Student: The target is a DUF4160 domain-containing protein: MSPTVLNRREHGFDVRIYTKDHAPAHVHVFNGDNEAKVSLDPIAVIDNWGFSNRDIKNILELILKYQARLLQVWDTYHPIRQEGDEDDSSE

The starting binder is a nanobody: EVQLVESGGGLVQPGGSLRLSCTASGMDVSSANVGWYRQAPGNQRELAATISIFGIIIYADSVKGRFTISRDKNTVYLQMNSLKPEDTAVYYCHLLYRDSSGRTRDYWGQGTQVTVSS

Predicted complex (target, then binder):
């Protein structure tokens, strides 16, 4: 389950952070059947499934506005010793 | 392997202009997310301007109307007009793209200093 950090009712898009994702820090953005994957630092579109260019602009402006909060949530799920694909000695 | 080389920084008086360049060796930047980020001493790095792989341009509110990002095949530009002391920072070029194996790759330049002072 991916917690929703910004909800569609308030912001027009659901923005979710997955607990088992790799750097760089990123979010998944949903509205209806559409999805985009957007990095947080730097802000960049990684993938887009169905959003128009106008939607993508709105998404990027939303991410920019809430970047600090989204990074804080990302850091909560991805502490200094990351789970998943890292070992305990390097990287 | 992609390398990013920034240039065009320097010392300028308030109200002046600078044009930053970021040349990407070994890659066509029109197929990537590109951007300029800046970091003043004691602050976190922040977005100044970015162009997505779809051509969508976003500016930070603090630079809108004064800065213009653009690109050609292997170079990203940032035209900075009406510079203010608060624009003083190290400016970093960034490139992010998905390679042919499906892996997300990102690269940062070494930075170029912009100092706006009387």
């Amino acid at each position: 389950m991916s917690p929703t950090v910004l909800n569609r009712r308030e912001h027009g898009f659901d923005v979710r952070i997955y607990t088992k994702d790799h750097a760089p820090a990123h979010v998944h953005v949903f509205n209806g059947d559409n999805e985009a994957k957007v990095s947080l630092d730097p802000i960049a579109v990684i993938d887009n499934w169905g959003f128009s260019n106008r939607d993508i602009k709105n998404i990027l402006e939303l991410i920019l506005k809430y970047q600090a909060r989204l990074l804080q949530v990302w850091d909560t799920y991805h502490p200094i010793r990351q789970e998943g694909d890292e070992d305990d000695s390097s990287e | 392997e992609v390398q990013l080389v920034e240039s065009g920084g320097g010392l300028v008086q308030p109200g002046g202009s600078l044009r930053l360049s970021c040349t990407a060796s070994g890659m066509d930047v029109s197929s990537a997310n590109v951007g300029w980020y800046r970091q003043a001493p004691g602050n976190q790095r922040e977005l100044a301007a970015t162009i997505s792989i779809f051509g969508i341009i976003i500016y930070a509110d603090s630079v809108k109307g004064r800065f213009t990002i653009s690109r050609d095949k292997n170079t990203v530009y940032l035209q900075m007009n009406s510079l203010k002391p608060e624009d003083t920072a190290v400016y970093y070029c960034h490139l992010l793209y998905r390679d042919s194996s499906g892996r997300t790759r990102d690269y940062w330049g070494q930075g170029t200093q912009v100092t706006v002072s009387s």

How does it sit on the target?

Tutor: Every structure and outcome here is a computed prediction, untested by experiment. Numbering runs sequentially along each chain, not by an antibody scheme.

The binder's framework residues Tyr37 and Trp108, with His94 of CDR3, gather around Pro42 in a target loop. Binder Asn33 and Leu96 rest on Ala44 in the adjoining target strand, while Asn33 and Tyr37 hydrogen-bond to the backbone of target Val45 and Ile43. In CDR2, Ile56 and Ile58 lie against a target helix. Binder Arg45 and Arg98 form salt bridges with target Asp41 and Asp47.

Student: Summarise what D106T does to binding.

Tutor: Greatly enhanced binding is predicted. In CDR3, Asp106 has no steady contact, whereas Thr106 rests against target Pro42, which binder Leu96 now reaches too. A neutral side chain with a methyl group probably suits the nonpolar proline ring better than a carboxylate. This variant becomes the baseline.

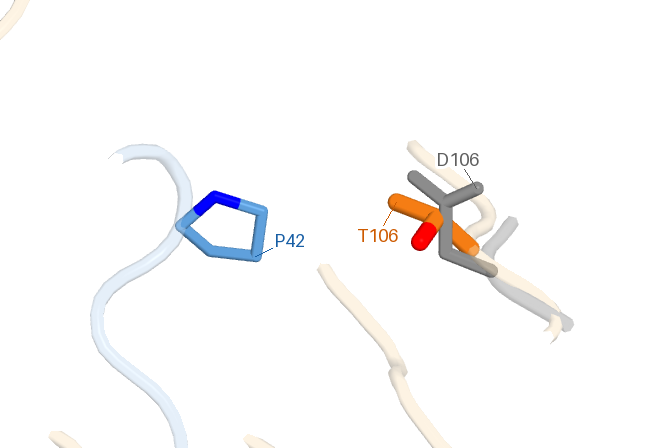
D106T beside target Pro42, with the old side chain gray, the new one orange and the target blue. The close-ups each come from a single predicted structure, whose polar contacts are dashed; the discussion ignores those that don't recur across predictions.

Student: What is your best estimate for I56L with H94R: does it strengthen, weaken or preserve binding?

Tutor: It weakens it severely, by this estimate, so the baseline stays. Binder Ile56 meets target Asn53 and Lys57, and binder His94 meets target Pro42, but the variant has no reliable pose. Either mutation could be responsible.

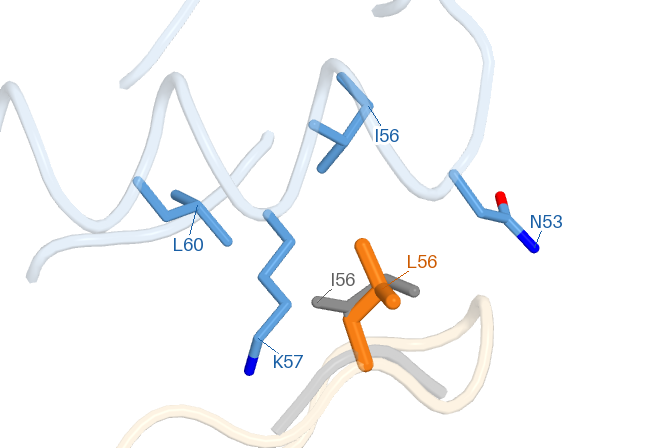
I56L laid onto the earlier pose, near target Asn53, Ile56, Lys57 and Leu60.

Student: Would leaving out the I58F, R103H and T104Y variant mean missing a better binder?

Tutor: No, predicted binding declines. The pose shifts, moving binder position 58 from the target helix to Pro42 and Ala44. In CDR3, His103 only grazes target Gln72, while Tyr104 finds Ala68, Leu71, Gln72 and Asp75 on the target. Binder Asn33 loses its hold on the strand and Leu47 its hold on the helix, which the new contacts apparently cannot repay.

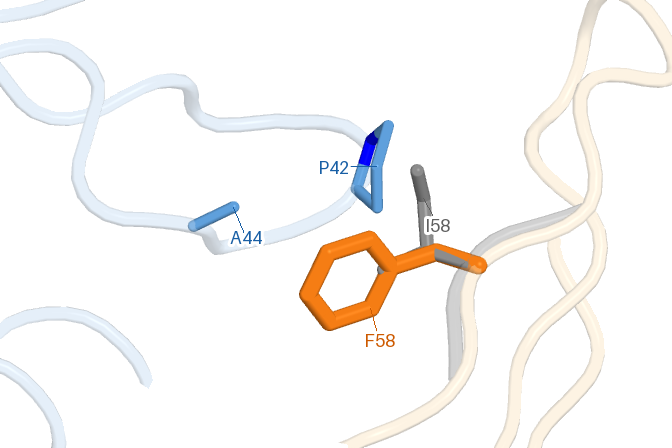
I58F near target Pro42 and Ala44, with the old binder laid onto the new pose.

Student: Does the I56N, R98W and T104D variant bind more tightly than the baseline?

Tutor: No; modelled binding is far weaker, and no dependable pose emerges. Plausible costs are losing binder Arg98's salt bridge to target Asp47 and putting polar Asn56 against the target helix, but the three mutations cannot be separated.

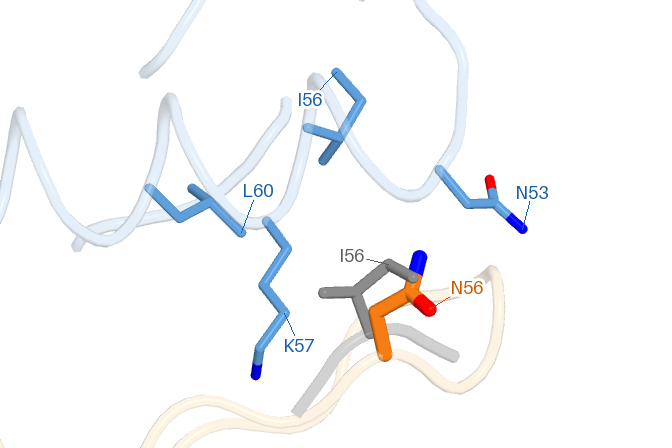
I56N laid onto the earlier pose, near target Asn53, Ile56, Lys57 and Leu60.

Student: Is L96R with R98Q and T106I worth pursuing?

Tutor: No, it is expected to bind far worse, and its placement is uncertain. Binder Leu96 and Thr106 normally touch target Pro42, and Arg98 pairs with target Asp47. Bringing a charge to the nonpolar patch while removing one from the salt bridge may hurt twice.

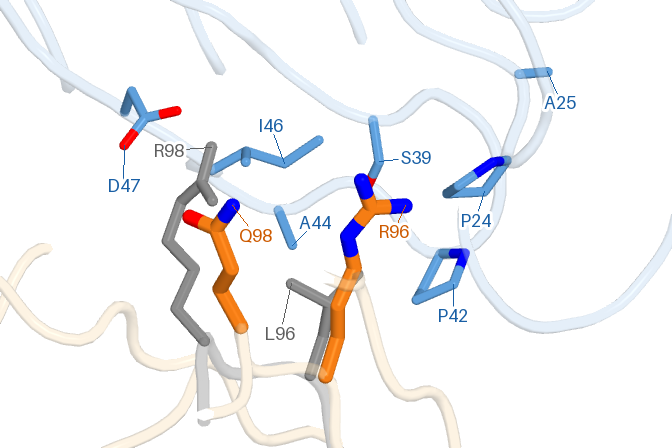
L96R and R98Q laid onto the earlier pose, near target Pro42, Ala44, Ile46 and Asp47.

Student: Sum up the effect of N33D, I56V and L96F.

Tutor: Predicted binding is essentially unaltered, so the baseline stands. Binder Asp33 keeps the backbone hydrogen bond to target Val45, Val56 still lies on the helix, and the larger Phe96 additionally reaches target Ser39 and Ile46. The broader contact brings no net gain.

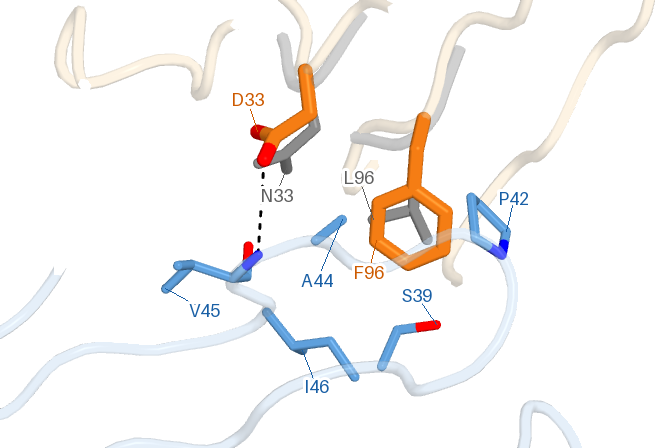
L96F and N33D beside target Ser39, Pro42, Ala44, Val45 and Ile46.

Student: Would you estimate that T50L with H94R strengthens, weakens or preserves binding?

Tutor: It weakens it greatly, by this estimate, leaving no trustworthy pose. In the baseline, Thr50 of CDR2 just brushes target Ile43, and His94 sits on target Pro42. Both variants containing H94R fare badly, suggesting that a long, charged side chain fits poorly there, although it never appears alone.

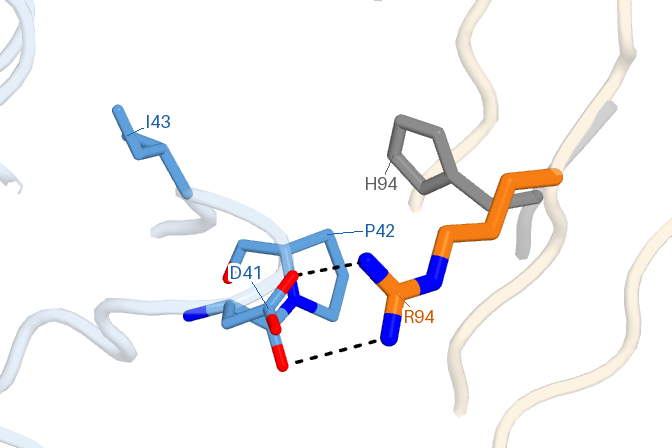
H94R beside target Asp41, Pro42 and Ile43.

Student: Would skipping I57F mean missing a better binder?

Tutor: No, computed binding declines. Binder position 57 hydrogen-bonds through its backbone to target Lys57 with either side chain. Farther away, binder Thr106 loses contact with target Pro42, so the cost may be indirect; the local contacts don't explain it.

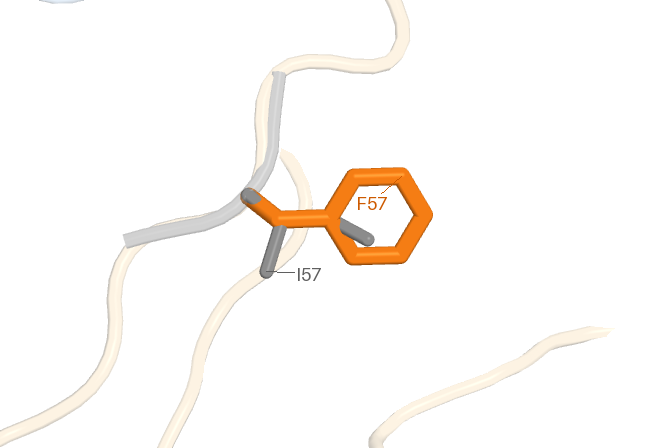
I57F, with no target residue close enough to be drawn.

Student: Does N33G with L96F bind more tightly than the baseline?

Tutor: No; predicted binding is weaker. Glycine at binder position 33, in CDR1, gives up both the contact with target Ala44 and the hydrogen bond to Val45. Binder Phe96 exchanges target Pro42 for Ile46. Since L96F is tolerated alongside N33D and I56V, the missing side chain at 33 is the likelier cause.

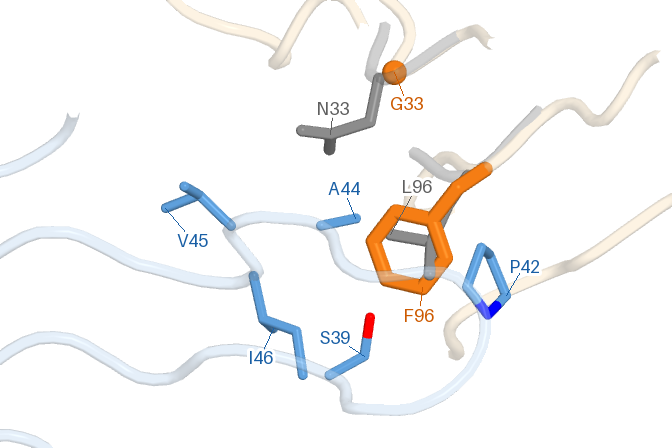
L96F and N33G beside target Ser39, Pro42, Ala44, Val45 and Ile46.

Student: Is the I57L, Y59F and R103P variant worth pursuing?

Tutor: Not for binding, which is predicted to stay about the same. Binder Leu57 retains the backbone bond to target Lys57, Phe59 skims target Leu64 as tyrosine does, and position 103 still has no steady partner. These side chains seem peripheral, and the baseline is kept.

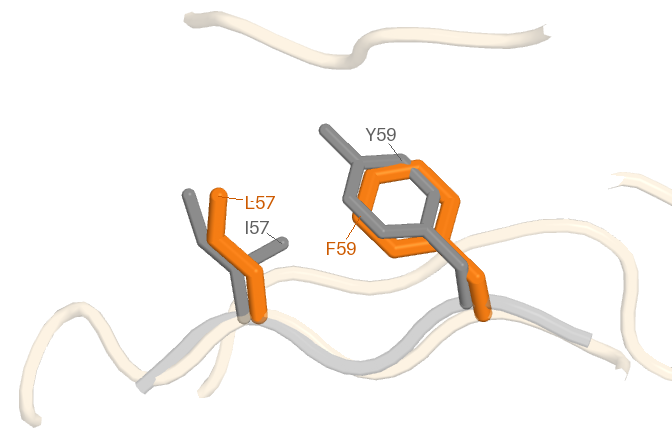
I57L and Y59F, with no target residue close enough to be drawn.

Student: Summarise the consequence of H94V with T104L.

Tutor: Enhanced binding is predicted. Binder Val94 keeps histidine's contact with target Pro42. Where binder Thr104 only grazes target Ile46 and Asp85, Leu104 settles against Pro24 and Ile46. Covering that nonpolar patch is a plausible source of the gain, though Val94 may contribute. Both mutations join D106T in the baseline.

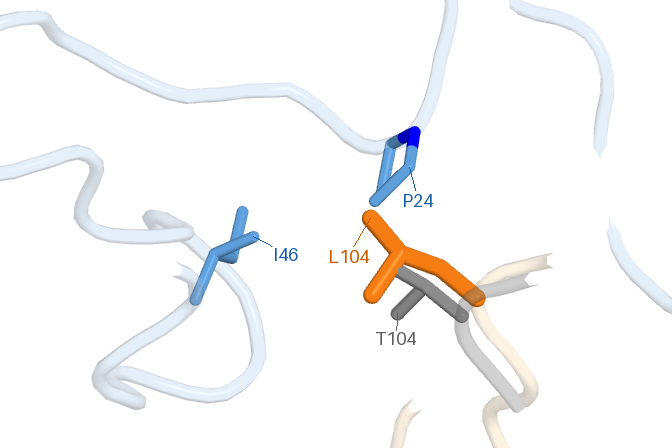
T104L beside target Pro24 and Ile46.

Student: What is your estimate for I58T, L96I and L104V together?

Tutor: They weaken binding sharply, by this estimate. Binder Ile58 lies against target Lys57, Leu60 and Glu61, whereas the smaller, polar Thr58 hardly reaches that helix. Binder Val104 holds target Ile46 but loses Pro24, and Ile96 keeps leucine's partners. Thinner packing at two sites probably accounts for the decline.

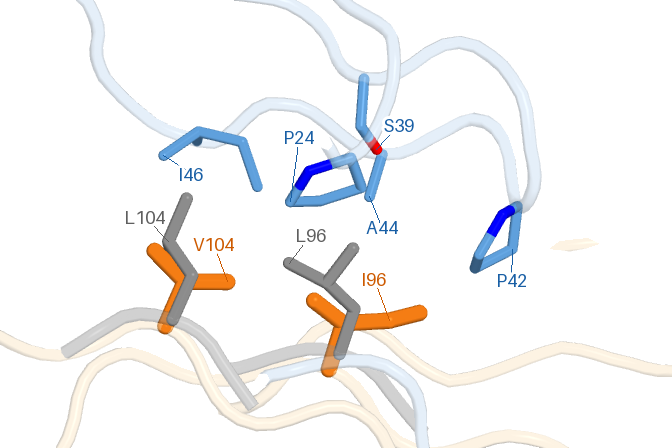
L96I and L104V beside target Pro24, Ser39, Pro42, Ala44 and Ile46.

Student: Would I miss a better binder by passing over I56L with I58V?

Tutor: No, predicted binding falls steeply. Binder Leu56 retains target Asn53, Ile56 and Lys57, while the shorter Val58 keeps target Leu60 and Glu61 but loses Lys57. That modest change hardly explains so large a drop; the helix may be sensitive to exact side-chain shape.

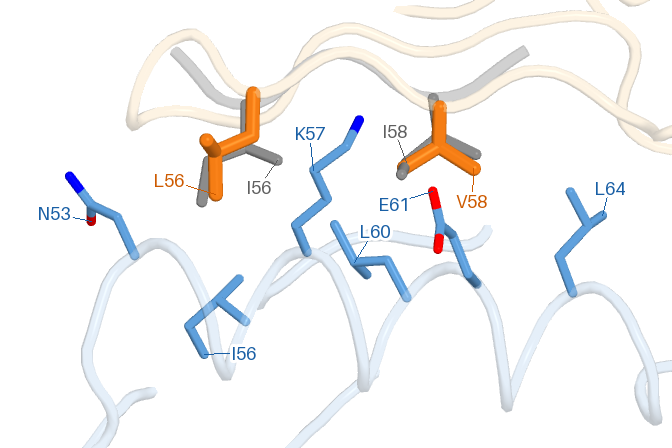
I56L and I58V beside target Asn53, Ile56, Lys57, Leu60, Glu61 and Leu64.

Student: Does V94T bind more tightly than the baseline?

Tutor: No, modelled binding is essentially unchanged, and the binder keeps Val94. Threonine has nearly valine's shape and touches target Pro42 too, so this position appears to tolerate a small polar group.

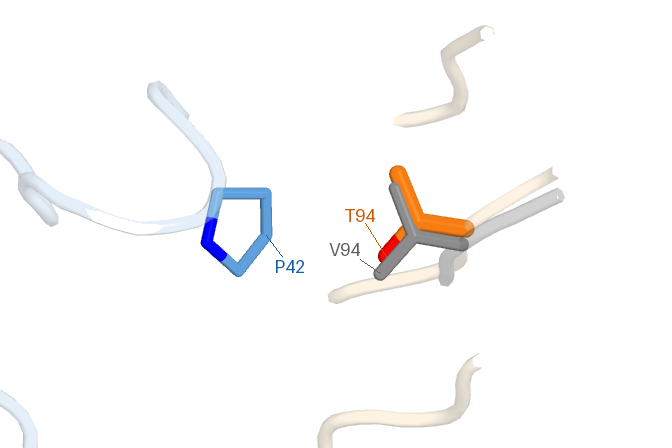
V94T beside target Pro42.

Student: Is L104P worth pursuing?

Tutor: No, it is predicted to bind worse. Binder Pro104 loses target Pro24 and scarcely reaches Ile46. This single mutation supports the idea that leucine's reach matters, although proline may also constrain the CDR3 backbone.

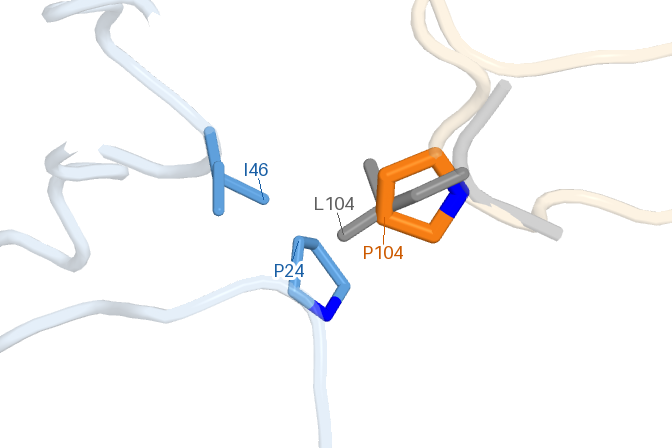
L104P beside target Pro24 and Ile46.

Student: Sum up the effect of F54R, I56S and I58L.

Tutor: Greatly reduced binding is predicted, in a different pose. Binder Phe54 normally covers target Val45 and Asn48, but Arg54 forms a salt bridge with target Asp41. Binder Ser56 and Leu58 leave the helix for target Asp41 and Pro42. The new charge pair apparently cannot replace CDR2's original packing.

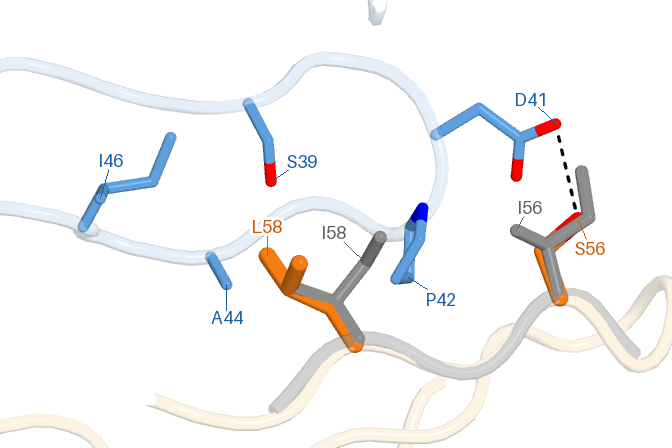
I58L and I56S near target Asp41, Pro42 and Ala44, with the old binder laid onto the new pose.

Student: Do you estimate that S52N, Y59H and R98Q strengthen, weaken or preserve binding?

Tutor: They weaken it greatly, by this estimate. Binder positions 52 and 59 touch the target only lightly, before and after. Neutral Gln98 cannot keep the salt bridge to target Asp47, and binder Phe54 loses target Val45. Both losses may matter, despite a new contact between binder Leu47 and target Ile43.

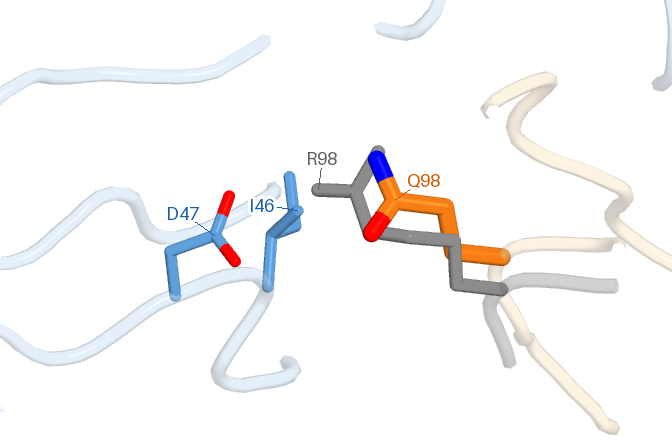
R98Q beside target Ile46 and Asp47.

Student: Would omitting I56S with I58L mean missing a better binder?

Tutor: No, computed binding declines. Binder Ser56 hydrogen-bonds to the backbone of target Asn53 but loses the nonpolar contact with target Ile56, while binder Leu58 trades target Lys57 for Leu64. Both remain on the helix, so adding F54R to this pair appears to be what changes the pose and deepens the loss.

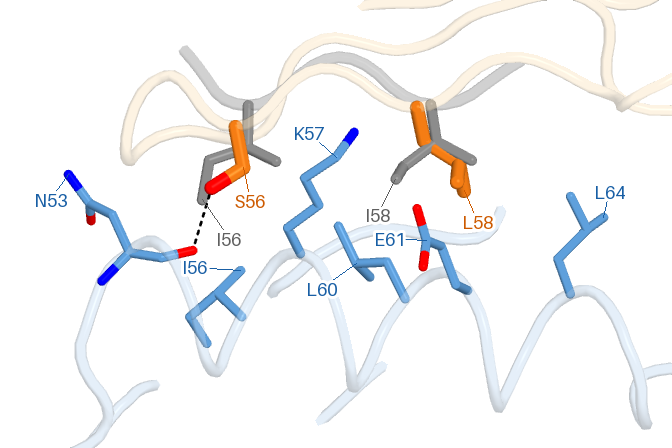
I58L and I56S beside target Asn53, Ile56, Lys57, Leu60, Glu61 and Leu64.

Student: Does the I53Y, F54M and I56V variant bind more tightly than the baseline?

Tutor: Yes, it is predicted to bind more tightly, and all three mutations are kept. Binder Tyr53 rests on target Val45, which isoleucine only brushes. Flexible Met54 keeps target Val45 and exchanges Asn48 for the target's Ile56, while binder Val56 preserves the helix contacts. Together they may cover the nonpolar surface between strand and helix better, though none can be credited alone.

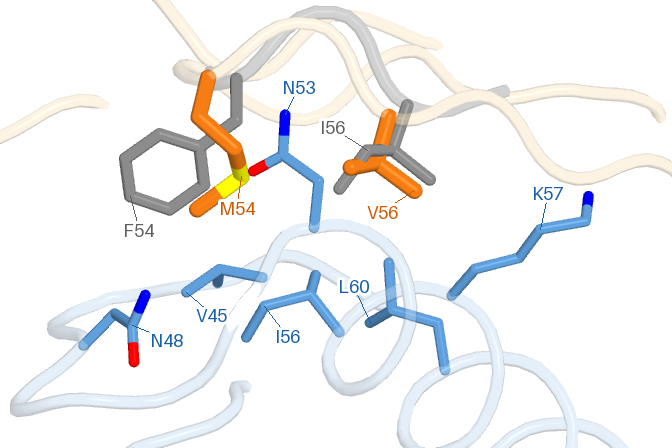
I56V and F54M beside target Val45, Asn48, Asn53, Ile56, Lys57 and Leu60.

Student: Which design comes out best overall?

Tutor: The one carrying I53Y, F54M, I56V, H94V, T104L and D106T, which has a confidently modelled interface and is predicted to bind far better than the start: EVQLVESGGGLVQPGGSLRLSCTASGMDVSSANVGWYRQAPGNQRELAATISYMGVIIYADSVKGRFTISRDKNTVYLQMNSLKPEDTAVYYCVLLYRDSSGRLRTYWGQGTQVTVSS

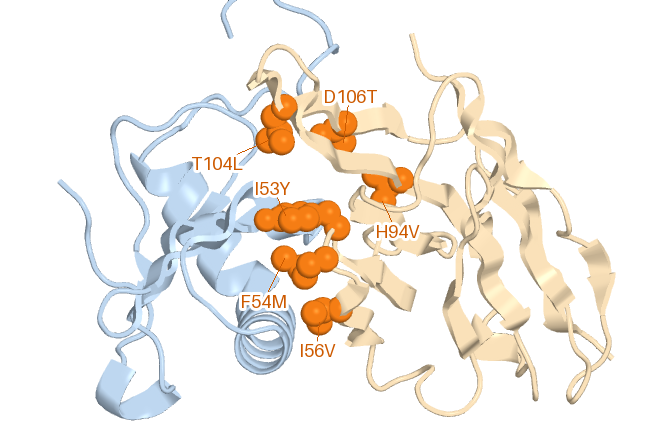
The final complex, with the target pale blue, the binder pale orange and side chains that differ from the start as orange spheres.

Student: So what does this target want from a binder?

Tutor: The predictions favor uncharged packing around target Pro42 and Ala44, supplied by binder Tyr37, Trp108, Leu96, Thr106 and valine or threonine at 94. They also favor a leucine at binder position 104, long enough to span target Pro24 and Ile46. In CDR2, they favor Tyr53, Met54 and Val56 as a set over target Val45 and the helix, with Ile58 retained against target Leu60. The polar anchors worth keeping are a hydrogen-bonding side chain at binder position 33, and Arg45 and Arg98 facing target Asp41 and Asp47, though Arg45 is never varied.

In the binder, single mutations argue against aspartate at 106, phenylalanine at 57 and proline at 104. Combined mutations suggest, less certainly, avoiding arginine at 54, 94 or 96, glycine at 33, leucine or polar residues at 56, and replacements for Ile58 or Arg98.